Target, ferrous iron transport protein A from bacteria: MIPLSRTRRGLYRIRQIIGRRVSARLRDMGIMVGDTIEIVSPPPGPVIISKNNTRIGIGMGMSNRIIVEPVGVVDEKNHST

Starting antibody Fv: VH: EVQLVESGGGLVQPGGSLRLSCAASGFTFSRYAIHWVRQAPGKGLEWVAGIYPYFGVTYYADSVKGRFTISADTSKNTAYLQMNSLRAEDTAVYYCARQGRYMYLGLAYWGQGTLVTVSS VL: DIQMTQSPSSLSASVGDRVTITCRASQFVYNKGLAWYQQKPGKAPKLLIYGASKLQSGVPSRFSGSGSGTDFTLTISSLQPEDFATYYCQQTDVIPLTFGQGTKVEIK

This is the structural model for those sequences.
């Protein structure tokens, strides 16, 4: 498991969100523990994630509090299995 | 076609070591996780270790942490399981399996298995 | 870690019977991350169902899966002679990718 601030492009599962205020703010944006998200623009810089075709920019402070696990590689040619 | 071929199994004494190999073909090796799953004689399946080269991560079951090391050589399309400090309870058929593109897709491709026997 | 408990451990059935096998997780399993495998003696496991309910390519339609969260079911609608095997569930949500203990389906 790694913080969002150390990710690369790919699909990740949110395992933990550290802090009640951060959790509440992310929930307001539709982001919760258990969600699968895509990292569209990885660090360095703000991390841009995609969920349900919606892109959300996450700053470095908040990115350090979102703990994720990799679950897949996104293929631009849309290959399966 | 996707193929996985295990090798390196055999008879070894307790406390000994073996290295298993999983030669892969038919897919872009670095883009998929490879897992080792073992099955003791007459018993169920037990997940042992995984490697996901694209992300540079390795995972281990608690039962093998500190004793087993999973690795991969992407130039050879081969994953390895280095097994040290072997115990009788490590006796099993060891399978390598490729994860689907996403983890929830499970393990659609399996090798034939290689037998490891740990016995005095 | 998520522990998977299958029920029953074994069963006897006749060709044509409807067979139901259950798998219970010790914690909530997200994204319907559950797979079912069939294994015959001396062979590697074969994936039947992924995503709790999605049929793997080449698997007969008499196999179906359902469930979410902690309770999952594999059903064989009309048991065939080739279906006598051991069946395993596996949660595919989080590492470690834990398996159930297996269910042996035998001819009556």

The site comprised strand residues G10–R13, R15 and E69–G72, with loop residues I2, R8, R9 and V73–E76. Binder residues carry the prefix H: (heavy) or L: (light) and are numbered sequentially along each chain; unprefixed residues belong to the target. All structures and binding effects here were computed, not measured.

## Mutant 1

H:Y32K with H:R101G on the target: probable severe impairment relative to the starting design. H:Y32 had grazed S80 and T81, and H:R101 had rested against H79. The mutant could not be placed reliably, a collapse those modest contacts did not explain. The starting design was kept.

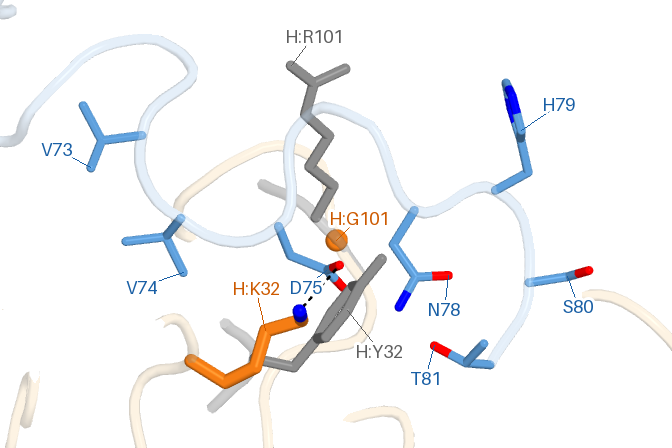
H:R101G and H:Y32K near H79, S80 and T81, with old side chains gray, new ones orange and target residues blue. Here and below, any dashes link polar atoms that lie close in one sampled model; the discussion ignores those that don't recur across predictions.

## Mutant 2

The variant with H:R31L, L:Y30F and L:N31G behaved in the model much like the starting design. H:L31 only brushed V73, while L:F30 kept the G34 contact and added V33. L:G31 lost the hydrogen bond to T36, but H:R101 gained a backbone bond with V73. Gains and losses may have cancelled, and nothing was carried forward.

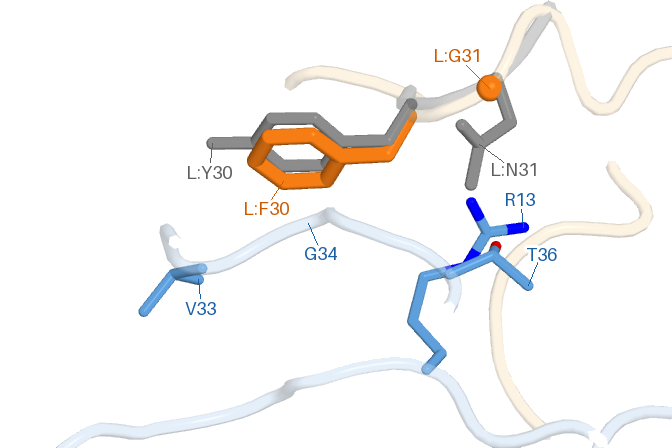
L:Y30F and L:N31G beside R13, V33, G34 and T36.

## Mutant 3

The predicted effect of H:M103R, L:Y30G and L:V94A on binding was favorable. H:R103 kept methionine's backbone bond and packing with V71, adding a salt bridge to E69 and a hydrogen bond to the P70 backbone. These plausibly outweighed the nearby positive charge of R15 and the reduced light-chain packing against G34 and R15, though no edit was isolated. This became the best design so far.

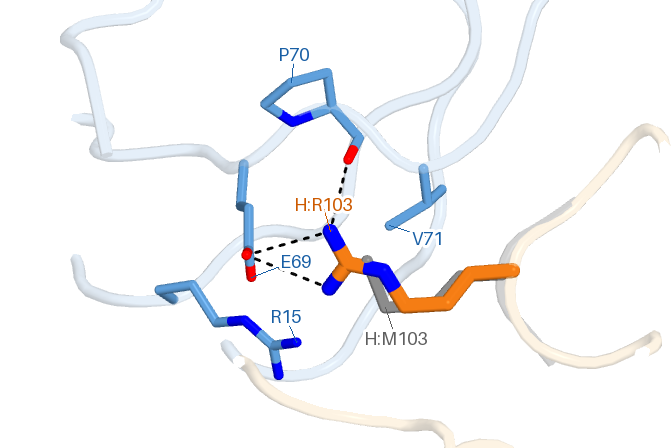
H:M103R among R15, E69, P70 and V71.

## Mutant 4

The H:R31L variant was predicted to bind about as well as the best design so far. Leucine gave up a salt bridge to D75 and most of the V73 contact, while H:R101 again gained a backbone bond with V73. The salt bridge therefore seemed dispensable. The edit was not kept.

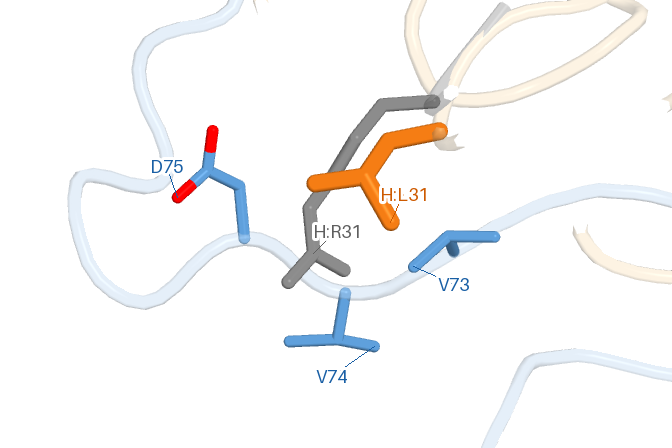
H:R31L near V73, V74 and D75.

## Mutant 5

Prediction for H:Y52W with L:G30Y: affinity-enhancing. Tyrosine at H:52 had covered G72 and V73 and hydrogen-bonded to the V73 backbone. Tryptophan lost that bond but spanned P70–V73, a largely nonpolar stretch suited to a broad ring. The restored L:Y30 regained G34, and H:R101 bonded to the V73 backbone, while heavy-chain contacts with H79 and T81 disappeared. Both edits entered the best design so far, sharing the credit.

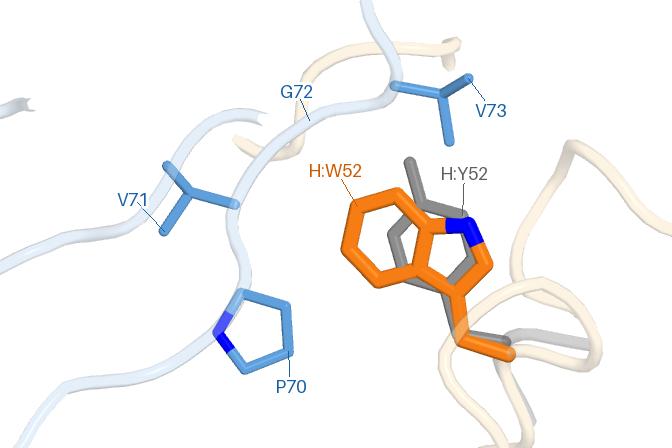
H:Y52W against P70, V71, G72 and V73.

## Mutant 6

H:F55R with H:Y59T on the target: probable major impairment. H:F55 had nestled among R8, G10, Y12, P70, G72 and V73, whereas H:Y59 had only skimmed E69 and P70. No dependable complex emerged, perhaps because a positive charge replaced a well-enclosed ring beside R8. Both edits were dropped.

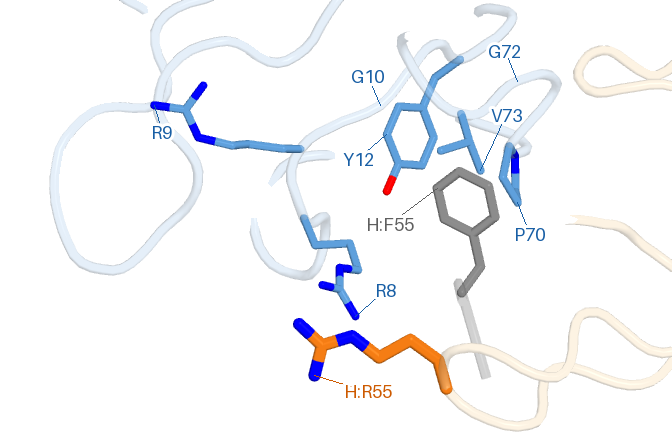
H:F55R laid onto the earlier design's pose, near R8, Y12, P70 and V73.

## Mutant 7

The variant with H:Y59K and L:I95V behaved as a badly compromised binder in the model and was discarded. Both original residues had touched E69 only lightly, and H:Y59 also P70. Although lysine might have complemented E69, the binding position became uncertain, for reasons the contacts left unclear.

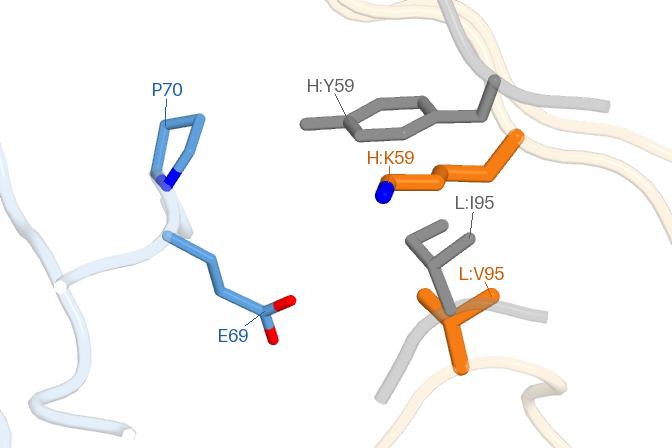
H:Y59K and L:I95V near E69 and P70.

## Mutant 8

The computed effect of H:F55D with H:Y102D was strongly detrimental. The rings had covered the patch around Y12 and P70, and the L11 and G72 surface, respectively. No credible arrangement remained, possibly because aspartate is short and costly to bury. Neither edit was retained.

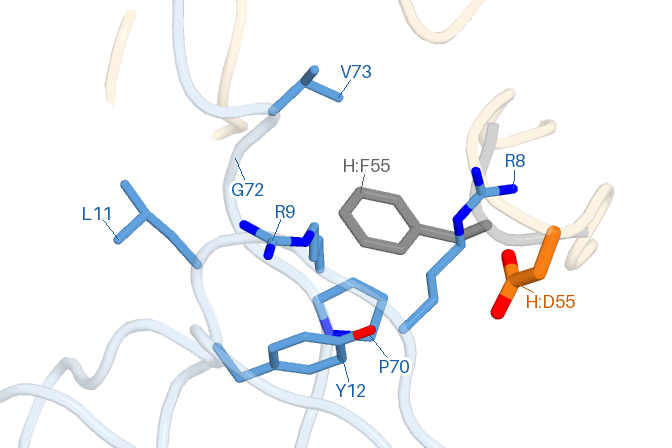
H:F55D overlaid on the earlier design's pose, near R8, Y12, P70 and V73.

## Mutant 9

The L:T92N variant was predicted to be a better binder than the best design so far. Neither threonine nor asparagine touched the target consistently. Elsewhere, H:Y59 gained a hydrogen bond and packing with E69, and H:Y104 met V71, while packing loosened between H:R103 and E69, L:Y30 and G34, and L:N31 and R13. The benefit was presumably indirect, perhaps through repositioned loops. This became the best design so far.

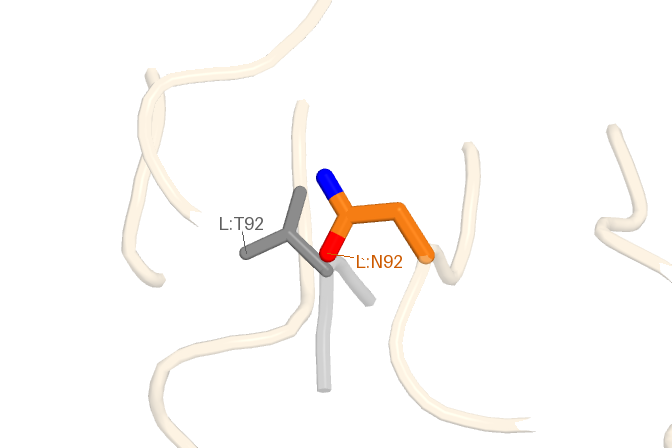
L:T92N, with no target residue close enough to be drawn.

## Mutant 10

Prediction for H:Y54N with H:Y104S: sharply affinity-reducing. H:N54 kept the backbone bond to R8 and the V73 contact, but lost tyrosine's packing along R8 and R9 and its bond to the R9 backbone. H:S104 no longer reached R13 or V71. The H:Y59–E69 and H:R101–D75 links also vanished. Small polar residues apparently could not replace these rings, and both were rejected.

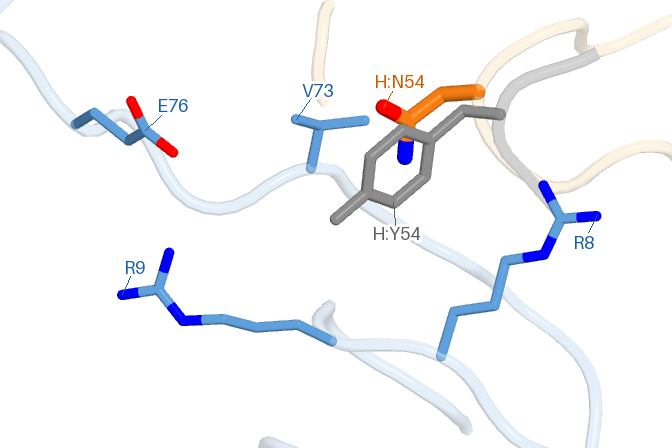
H:Y54N beside R8, R9, V73 and E76.

## Mutant 11

H:R101M with H:Y102H on the target: probable impairment. Methionine retained the backbone pairing and packing with V73, but lost arginine's additional bond there and its salt bridge to D75. Histidine stayed against V71 and added a bond to its backbone. The missing charge pair, along with the loss of H:Y59 contact with E69, may have outweighed such gains. The edits were set aside.

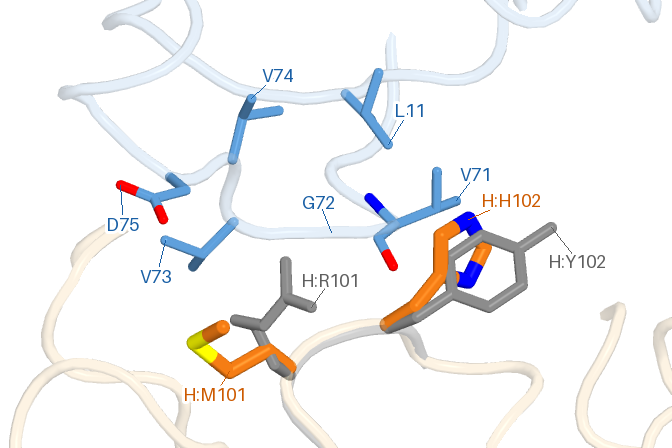
H:R101M and H:Y102H along V71, G72, V73 and D75.

## Mutant 12

The variant with H:Y54T and L:D93N was modelled as a severely compromised binder, with no trustworthy placement. H:Y54 had lain along R8 and R9, and L:D93 had formed salt bridges with R13 and R15. Losing either the ring or the negative charge could have been responsible. Neither edit advanced.

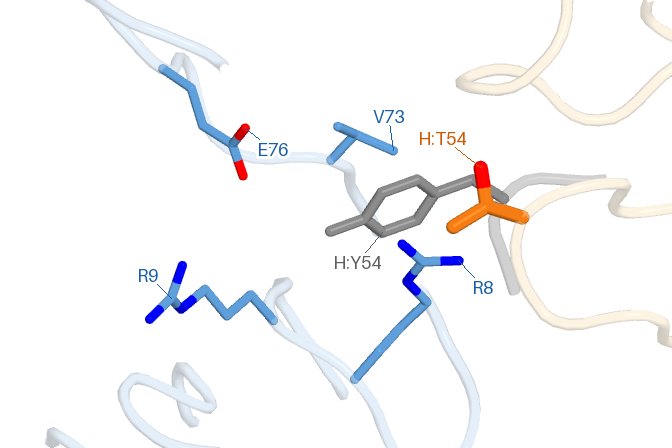
H:Y54T superimposed on the earlier design's pose, near R8, R9 and V73.

## Mutant 13

The expected effect of H:Y54R, H:F55W and H:R103H was highly detrimental, and the complex could not be modelled with confidence. Arginine at H:54 would face R8 and R9, tryptophan might crowd the space phenylalanine had filled, and histidine would hardly reproduce the E69 salt bridge. These explanations could not be separated, and the mutant was dropped.

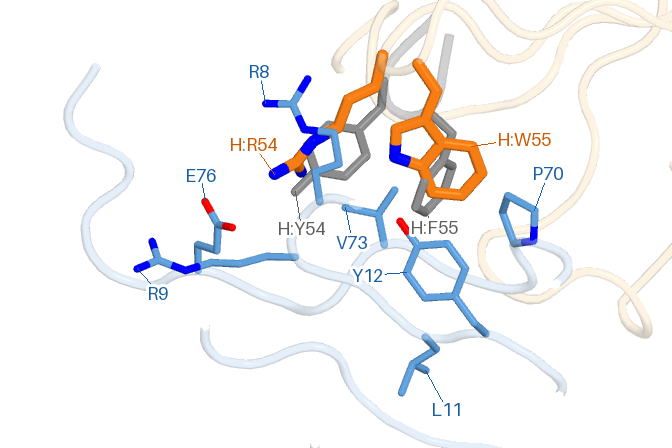
H:F55W and H:Y54R laid onto the earlier design's pose, near R8, R9, Y12 and P70.

## Mutant 14

The variant with H:F55L, H:V57A and H:Y59Q was predicted to bind far worse than the best design so far, which stood. The original residues had together covered the surface from Y12 across P70 to E69. Each replacement was smaller, so lost packing may explain why no convincing binding mode appeared.

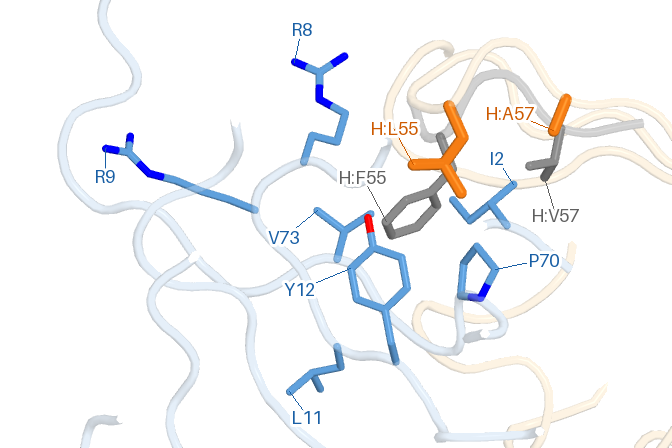
H:F55L and H:V57A overlaid on the earlier design's pose, near R8, Y12, P70 and V73.

## Mutant 15

Prediction for H:V57A, H:R103D and L:D93S: strongly affinity-reducing. Alanine shortened the side chain touching P70, aspartate put a negative charge where arginine had paired with E69, and serine removed the charge facing R13 and R15. Spoiled charge matching was a plausible reason that no reliable complex formed. None was kept.

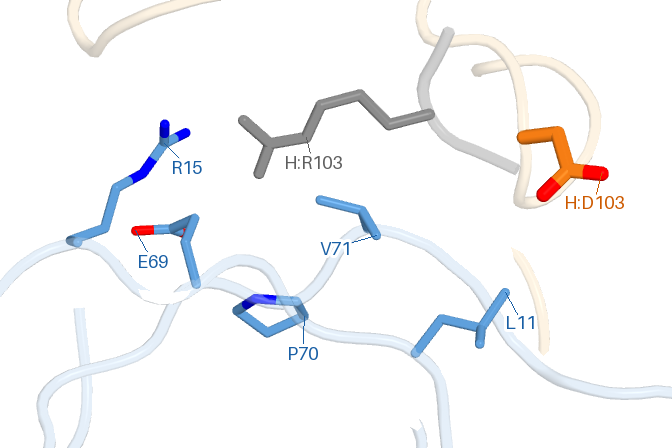
H:R103D superimposed on the earlier design's pose, near R15, E69, P70 and V71.

## Mutant 16

H:Y59D with H:Y102R on the target: probable severe impairment. Aspartate replaced a hydrogen-bond partner of E69 with a like charge, and arginine replaced a ring resting against nonpolar V71. Either mismatch could have left the antibody without a well-defined position, and both edits were discarded.

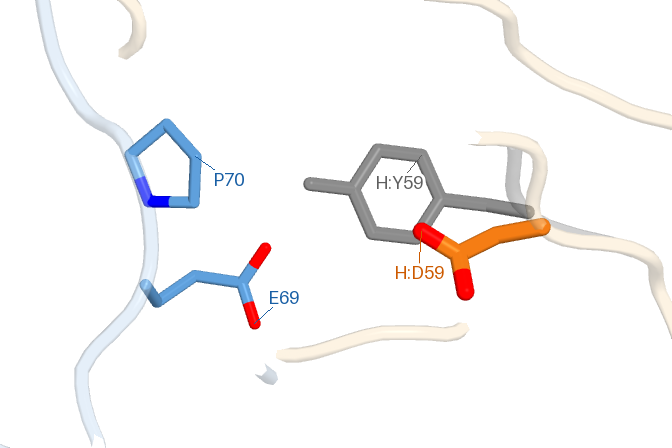
H:Y59D laid onto the earlier design's pose, near E69 and P70.

## Mutant 17

The variant with H:Y59F, H:Y102R and L:D93E behaved as a greatly compromised binder in the model, again without a dependable placement. Phenylalanine lacked the hydroxyl for bonding to E69, and glutamate lengthened the acid paired with R13 and R15. H:Y102R, shared with mutant 16, was a suspect but was never tested alone. Nothing was carried forward.

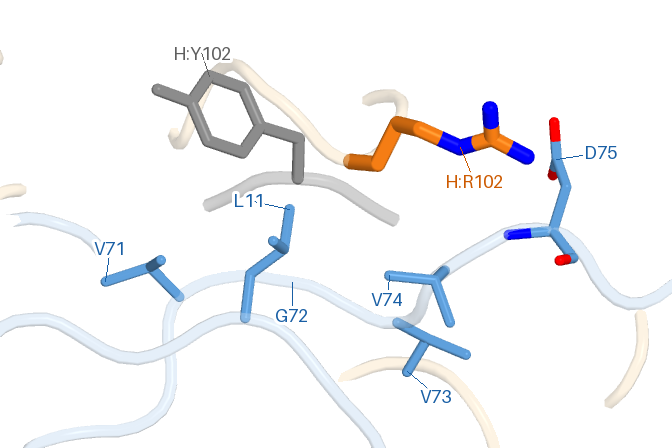
H:Y102R overlaid on the earlier design's pose, near L11, V71, G72 and V73.

## Mutant 18

The predicted effect of H:Y54M was detrimental. Methionine kept the V73 contact but lost all of tyrosine's packing and hydrogen bonds with R8 and R9, and H:R101 lost its packing against V73. This single edit suggested that hydrophobic bulk could not substitute for a flat ring with a hydroxyl. It was not kept.

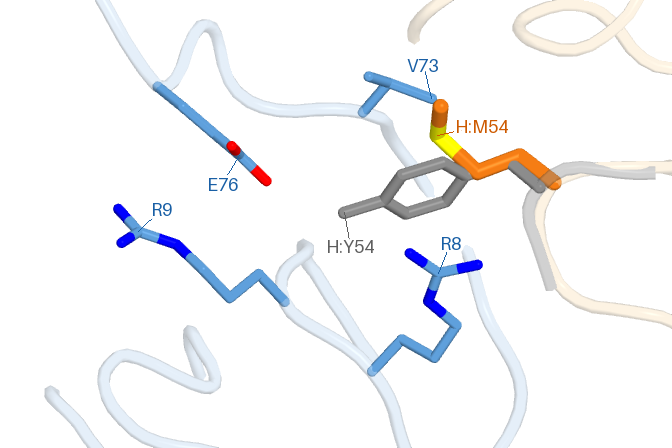
H:Y54M beside R8, R9, V73 and E76.

## The best design and what the target favored

The best overall was mutant 9, carrying H:Y52W, H:M103R, L:T92N and L:V94A. It was predicted to bind far better than the starting design, with a confidently modelled interface.

Final sequence: VH: EVQLVESGGGLVQPGGSLRLSCAASGFTFSRYAIHWVRQAPGKGLEWVAGIWPYFGVTYYADSVKGRFTISADTSKNTAYLQMNSLRAEDTAVYYCARQGRYRYLGLAYWGQGTLVTVSS VL: DIQMTQSPSSLSASVGDRVTITCRASQFVYNKGLAWYQQKPGKAPKLLIYGASKLQSGVPSRFSGSGSGTDFTLTISSLQPEDFATYYCQQNDAIPLTFGQGTKVEIK

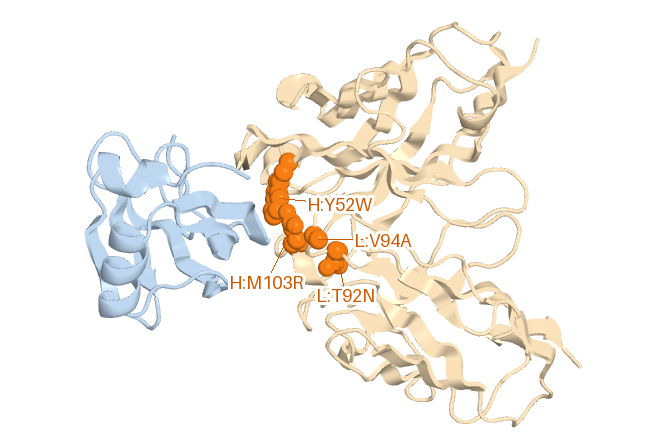
The whole final complex, with the target pale blue, the binder pale orange and side chains that differ from the start as orange spheres.

The predictions favored aromatic cover around the P70–V73 stretch: tryptophan at H:52, phenylalanine at H:55 reaching toward Y12, and tyrosines at H:102 and H:104 against V71. Tyrosine also suited H:54, along R8 and R9, and H:59, beside E69. Around this core they favored matched charges, with H:R103 facing E69, H:R101 facing D75, and L:D93 facing R13 and R15. H:31 tolerated leucine, and asparagine at L:92 helped without steady target contact.

The predictions argued against shrinking or charging the rings at H:54, H:55, H:59, H:102 and H:104, and against removing those matched charges. Among these warnings, only the preference for H:Y54 was supported by a single edit; the rest came from combinations and remained less certain.